# Nanobody edits against a Burkholderiales DUF2283 domain

The nanobody covered a surface of strands, loops and a short helical segment on a DUF2283 domain-containing protein from Burkholderiales.

Target sequence: MKTPISINDHGDVSTFASVEEAETYMEPIDVERGEYIVTDADGRPLAVEVVLQEAPLFWGLWKTRIKKVRIADPASGNRS

Starting nanobody: EVQLVESGGGLVQAGGSLRLSCVASGIDDISQNDAWYRQPPGNERDWVATIYGDSIYYADSVKGRFTVSRDNAKNTLYLQMNSLEPEDTATYYCWDIRLQIWGQGTLVTVSS

Computed backbone of the complex, before any changes:
Amino acid sequence: MKTPISINDHGDVSTFASVEEAETYMEPIDVERGEYIVTDADGRPLAVEVVLQEAPLFWGLWKTRIKKVRIADPASGNRS
Amino acid sequence: EVQLVESGGGLVQAGGSLRLSCVASGIDDISQNDAWYRQPPGNERDWVATIYGDSIYYADSVKGRFTVSRDNAKNTLYLQMNSLEPEDTATYYCWDIRLQIWGQGTLVTVSS
Repeated sequence: MKTPISINDHGDVSTFASVEEAETYMEPIDVERGEYIVTDADGRPLAVEVVLQEAPLFWGLWKTRIKKVRIADPASGNRS
Repeated sequence: EVQLVESGGGLVQAGGSLRLSCVASGIDDISQNDAWYRQPPGNERDWVATIYGDSIYYADSVKGRFTVSRDNAKNTLYLQMNSLEPEDTATYYCWDIRLQIWGQGTLVTVSS
């Protein structure tokens, strides 16, 4: 997948120099609702998903799980 | 349950043409945002083309030979393949960008 990454939100297109920046931009709830279309610099479509990630809370008092967006190449590692 | 079903694959001689179809079942709306991929024997799946709104993108290896189109009334995505080469031999898949699901694949074999 080639940068920049383009994210289209109902016609509002934003571009990002890195995959991590694009992942951080997207809201997990909107990903779950299918609100985004994500493509790479060549026009290749990218898969988006919501994953759970452990995170410390209250100065490490306990751990919680937060939703995070992940971008993946649909053809890479996607055996079915 | 939603399924994508590719069809139109077969055996064709080099220089020939073939048209593939991808039909969604189980929902009434294949999105306007779809892609074609192919998996050559013994290799990973490769991107072929994207249709995204009014924009269509092609991999360099197929530009000028392959054309994507859609018939919204039939909920069907098409891939017209012309000037086929043995290197185009692969199982072809459609992928729905919004639903993020794969079709079952249709085999295209191009003989020399």

Residues are numbered sequentially along each chain, without an antibody numbering scheme. The covered surface included target Ile37 on a strand, the loop from Gly43 to Pro45, Ala47 and Val48 on the next strand, and the helical Pro74 and Ala75.

All structures and outcomes here were predicted by modelling and remain untested by experiment. Each mutant was made from the incumbent, the best design up to that point, and compared with it.

## 1. I97L

The CDR3 edit I97L was predicted to bind more tightly. Leucine lay against target Ile37 and Pro45, as isoleucine had, while binder Thr50 lost its contact with Pro45. The contacts did not explain the gain, although leucine's different branching may have suited this nonpolar patch. The mutant became the incumbent.

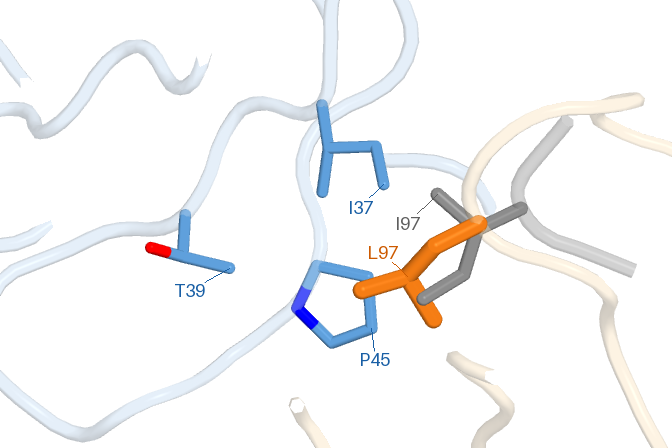
I97L beside target Ile37, Thr39 and Pro45, with the old side chain gray, the new one orange and target residues blue. Only one of the repeated predictions is pictured each time, with dashes for its possible hydrogen bonds; the text goes by what most predictions agree on, which may be fewer bonds.

## 2. N33S

N33S, in CDR1, left predicted affinity essentially unchanged. Serine preserved asparagine's contact with target Ile37, and binder Trp47 picked up a contact with target Gly43. A shorter polar side chain appeared adequate, but the incumbent kept Asn33.

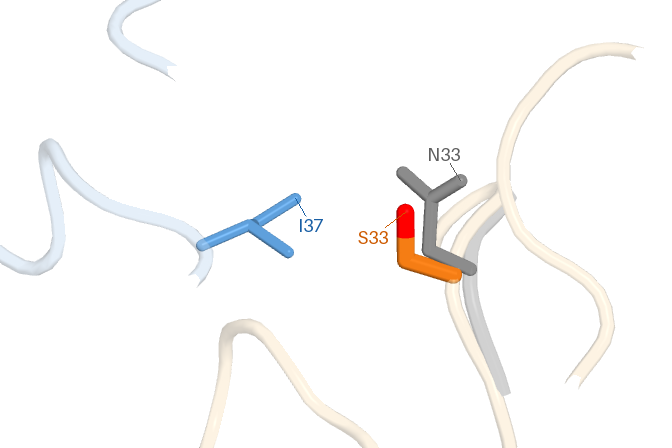
N33S near target Ile37.

## 3. Y52I

With Y52I in CDR2, predicted affinity increased. Tyrosine had hydrogen-bonded to target Asn8 and rested against both Asn8 and Ile37, whereas isoleucine only grazed those residues and Thr39. Meanwhile, binder Trp47 gained contacts with target Asp42 and Gly43. Removing the bulky ring may have let the framework settle against that loop, outweighing the lost hydrogen bond. This mutant, I97L/Y52I, became the incumbent.

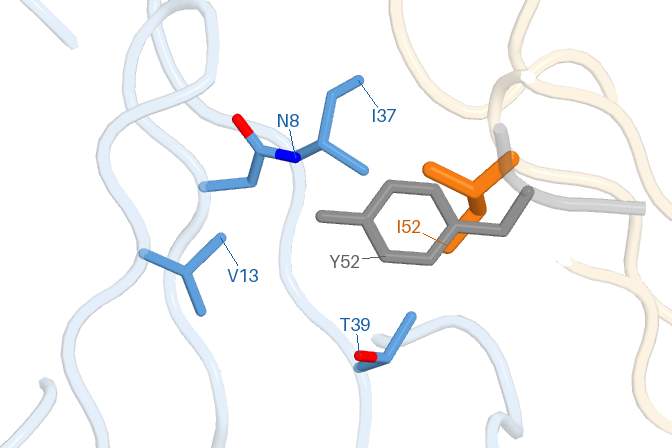
Y52I with target Asn8, Val13, Ile37 and Thr39.

## 4. N33A

The CDR1 edit N33A was predicted to destabilize the complex severely. Alanine did not sustain asparagine's contact with target Ile37. Target Pro45 also lost its contact with binder Trp47, while gaining one with binder Thr50. Since serine had been tolerated, a lone methyl group probably lacked the reach or polarity needed here. Asn33 was retained.

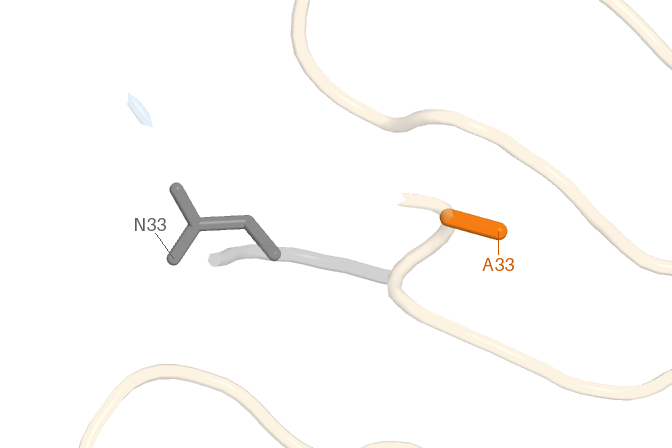
N33A, with the old binder laid onto the new pose and no target residue close enough to be drawn.

## 5. N33S

N33S, now on the I97L/Y52I background, performed on a par with the incumbent in silico. Serine again maintained the contact with target Ile37. Its contrast with alanine suggested that the hydroxyl group mattered, although no hydrogen bond to the target was evident. The edit was not adopted.

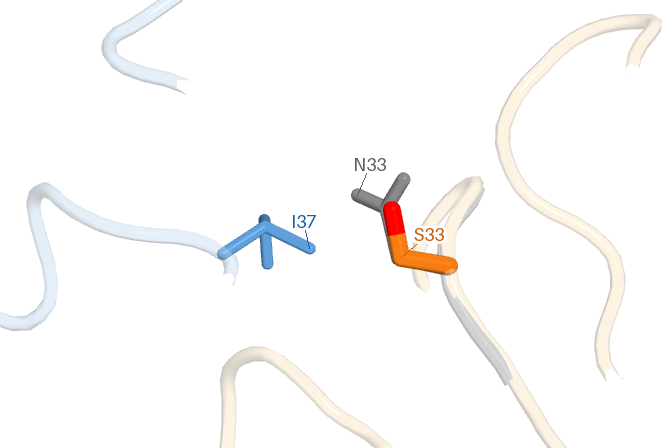
N33S alongside target Ile37.

## 6. T50V

T50V, in CDR2, was inferior by the score. Threonine had hydrogen-bonded to the backbone of target Gly43; valine, similar in shape but lacking the hydroxyl, leaned on Pro45 instead. Binder Ala35 lost its contact with target Pro45, and binder Trp47 its contact with target Asp42.

New interactions did not compensate: binder Asp46 formed a salt bridge with target Arg44, and binder Arg45 and Trp95 touched target Ala75 and Ala47, respectively. The hydrogen bond probably helped position the target loop, and Thr50 was kept.

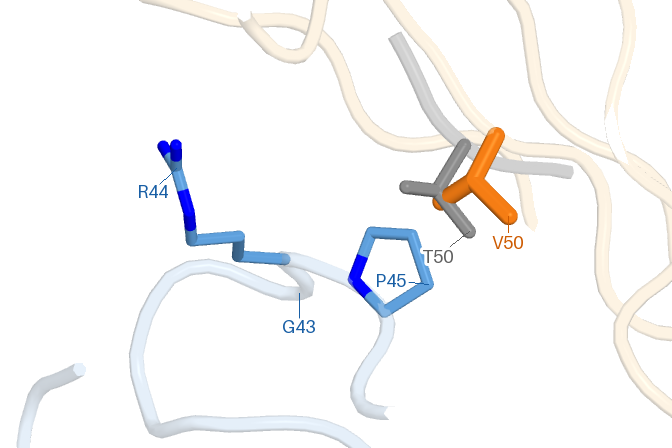
T50V beside target Gly43, Arg44 and Pro45.

## 7. N33P

The N33P mutant was predicted to bind far more weakly. Like alanine, proline failed to hold the contact with target Ile37. It had no polar side-chain group, and its ring may also have constrained the CDR1 backbone. The incumbent stood.

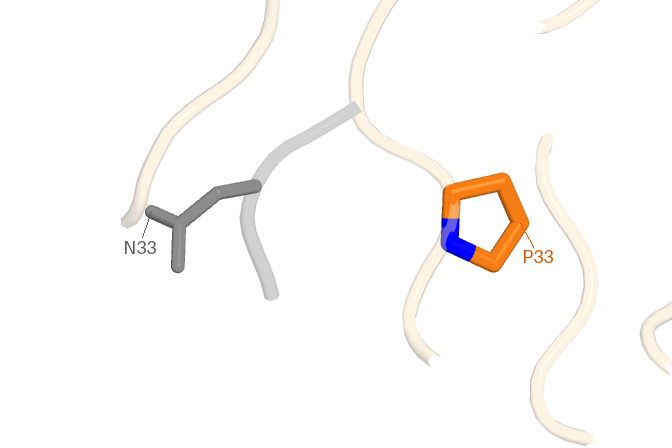
N33P, with the old binder superimposed on the new pose and no target residue near enough to show.

## 8. I101V

I101V, in CDR3, made no appreciable difference to the score. Neither isoleucine nor the shorter valine touched the target consistently, so the missing carbon probably had little bearing on the interface. Ile101 stayed.

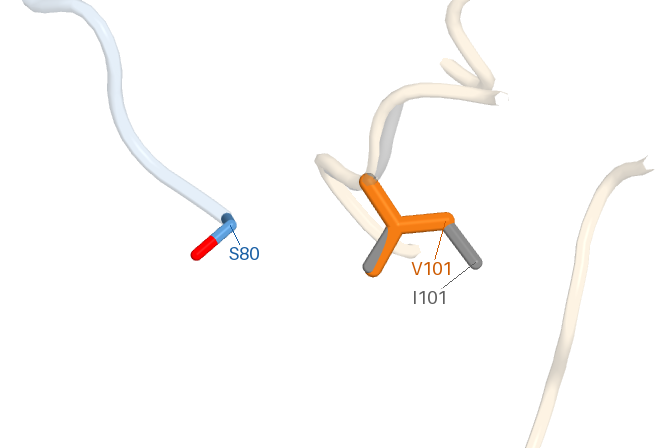
I101V with target Ser80.

## 9. A35S

Predicted affinity held steady with the CDR1 edit A35S. Serine sat against target Pro45 as alanine had, and binder Trp95 gained a contact with target Ala47. The site apparently had room for a hydroxyl but drew no clear benefit from it. The incumbent kept Ala35.

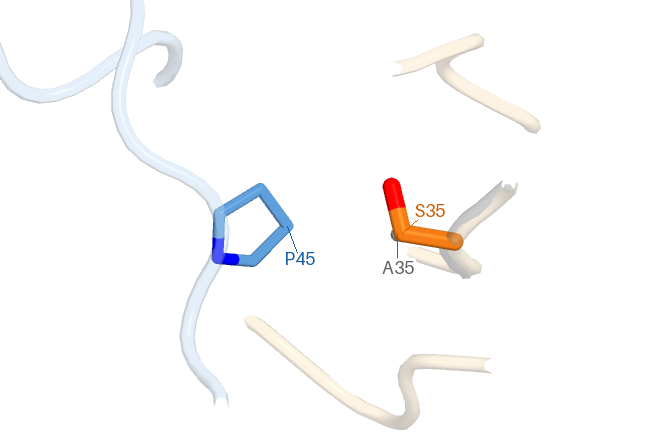
A35S next to target Pro45.

## 10. W95I

W95I, in CDR3, underperformed badly in silico. Tryptophan had spanned target Pro45 and Pro74, whereas isoleucine made no lasting target contact. Binder Ala35 also lost its contact with target Pro45, and binder Gln100 its contact with target Ala47. Aromatic faces pack well against proline rings, and a smaller aliphatic group seemed unable to fill that role. Trp95 was retained.

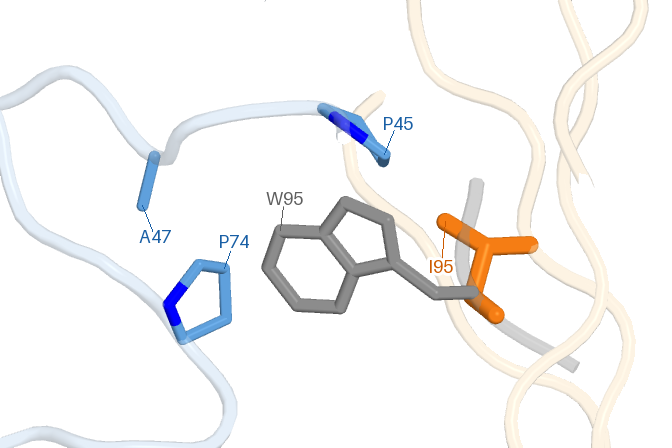
W95I among target Pro45, Ala47 and Pro74.

## 11. Y57F

The CDR2 edit Y57F was predicted to leave the stability of the complex about the same. Tyrosine had touched target Asp42 and Gly43, while phenylalanine touched only Gly43. The hydroxyl and the Asp42 contact therefore seemed dispensable. The edit was not carried forward.

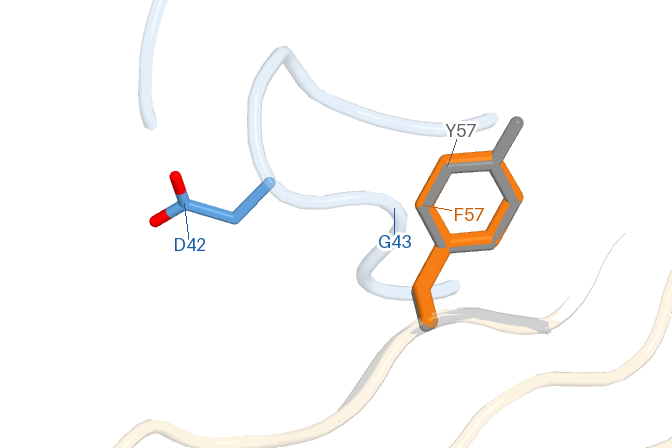
Y57F near target Asp42 and Gly43.

## 12. A35Y

A35Y, in CDR1, was far inferior by the score. Alanine had fitted against target Pro45, but with tyrosine the model found no reliable binding arrangement, so no new contacts could be assigned. The ring was probably too large for a site that had accepted serine. Ala35 remained.

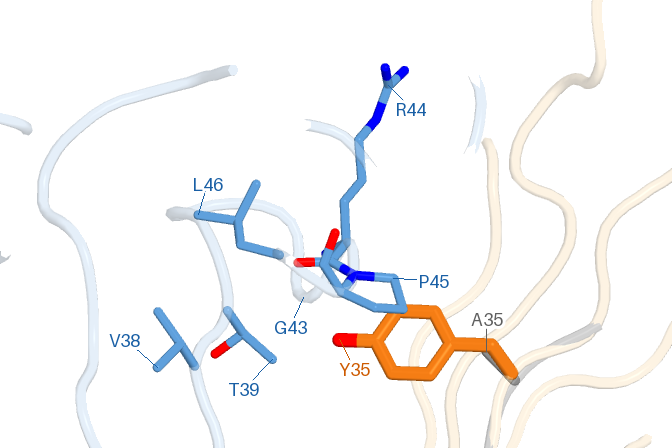
A35Y laid onto the earlier design's pose, with target Val38, Thr39 and Gly43 through Leu46.

## 13. I101L

The I101L mutant was predicted to bind about as tightly as the incumbent. Leucine, like isoleucine and valine, made no persistent contact with the target. This CDR3 position seemed indifferent among these aliphatic side chains, and the incumbent was unchanged.

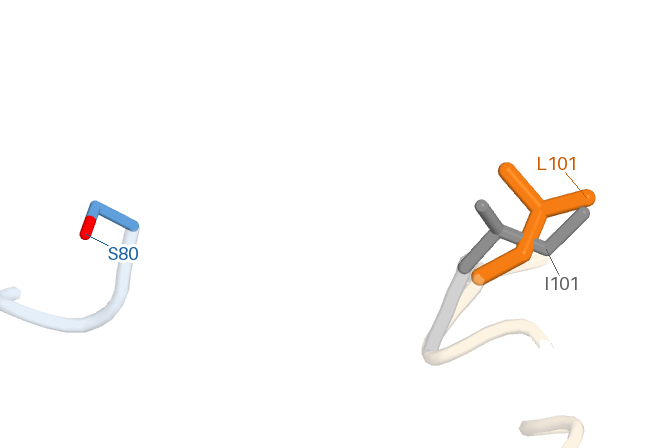
I101L with target Ser80.

## 14. R98N

R98N, in CDR3, neither raised nor lowered predicted affinity appreciably. Asparagine reproduced arginine's hydrogen bond to the backbone of target Gly34 and its packing against Ile37. Arginine's length and positive charge thus appeared unnecessary. Arg98 was kept.

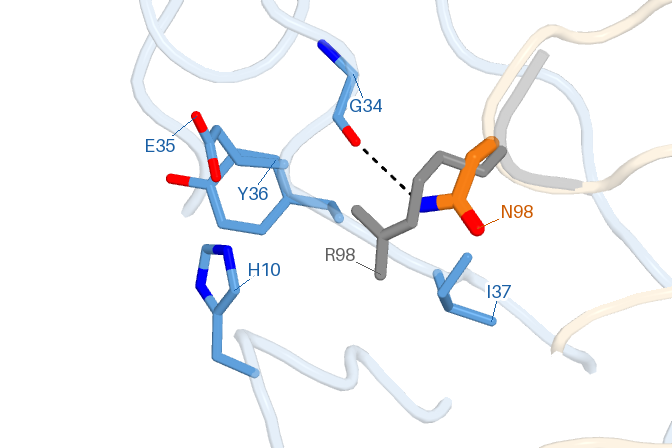
R98N beside target His10 and Gly34 through Ile37.

## 15. W95S

With W95S in CDR3, predicted affinity decreased sharply. Serine kept neither of tryptophan's contacts with target Pro45 and Pro74, and the nanobody shifted on the target. Binder Ala35 and Tyr37 both came away from Pro45, and Tyr37 also left target Ala75.

Binder Arg98 gained packing against target His10 and hydrogen bonds to His10 and the Glu35 backbone, but these did not offset the losses. As with isoleucine, removing the large ring appeared to loosen neighboring contacts. The incumbent kept Trp95.

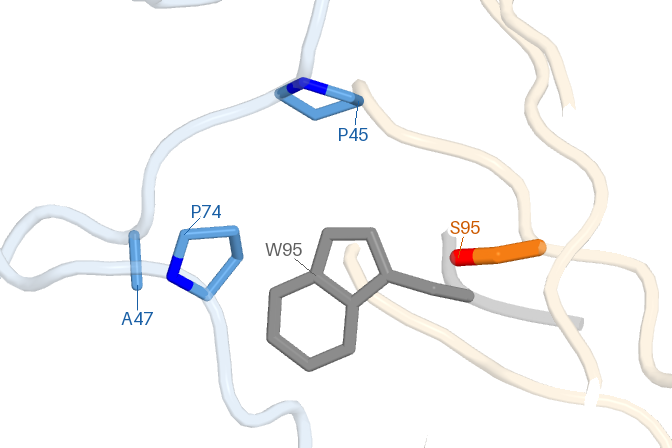
W95S among target Pro45, Ala47 and Pro74.

## 16. A35M

The CDR1 edit A35M was predicted to destabilize the complex greatly. Whereas alanine had nestled against target Pro45, methionine left the model without a dependable placement for the nanobody. Even a flexible nonpolar side chain seemed too bulky here, consistent with the tyrosine result. The edit was discarded.

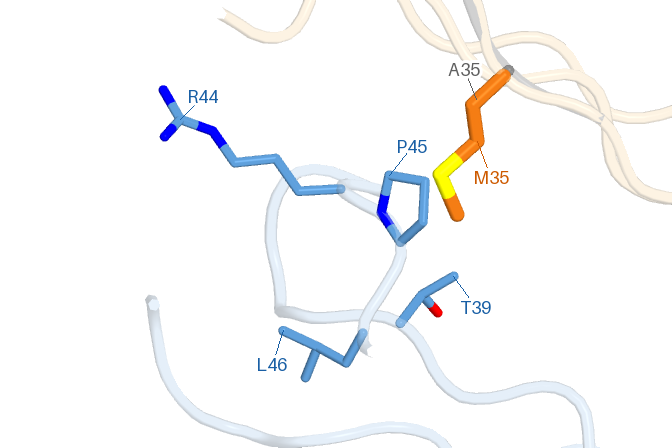
A35M laid onto the earlier design's pose, with target Thr39, Arg44, Pro45 and Leu46.

## The resulting design

The best design overall was I97L/Y52I. It far outperformed the starting nanobody in silico, and its interface was modelled with confidence.

Final nanobody: EVQLVESGGGLVQAGGSLRLSCVASGIDDISQNDAWYRQPPGNERDWVATIIGDSIYYADSVKGRFTVSRDNAKNTLYLQMNSLEPEDTATYYCWDLRLQIWGQGTLVTVSS

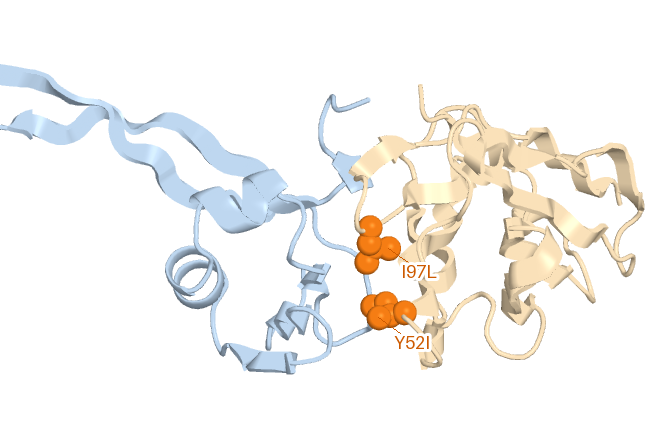
The whole final complex, with the target pale blue, the binder pale orange and the side chains that differ from the start as orange spheres.

## What the predictions favored

The interface centered on target Pro45, which was surrounded by binder Ala35, Tyr37, Trp47, Trp95 and Leu97. The predictions favored tryptophan at binder position 95, bridging target Pro45 and Pro74, and a small residue, alanine or serine, at position 35. Leucine was preferred to isoleucine at 97, against target Ile37 and Pro45. At 52, isoleucine was preferred to tyrosine despite touching the target less.

Polar side chains were favored at two binder positions: threonine at 50, hydrogen-bonded to the target Gly43 backbone, and asparagine or serine at 33, beside target Ile37. Positions 57, 98 and 101 tolerated the substitutions tried. Binder Gln100 hydrogen-bonded to the target Val48 backbone and binder Trp102 lay against target Pro74, but neither was varied, nor were binder Tyr37 and Trp47.

The changes to avoid in the binder, according to the predictions, were adding bulk at 35, replacing Trp95 with a smaller nonaromatic residue, placing alanine or proline at 33, and removing the hydroxyl at 50.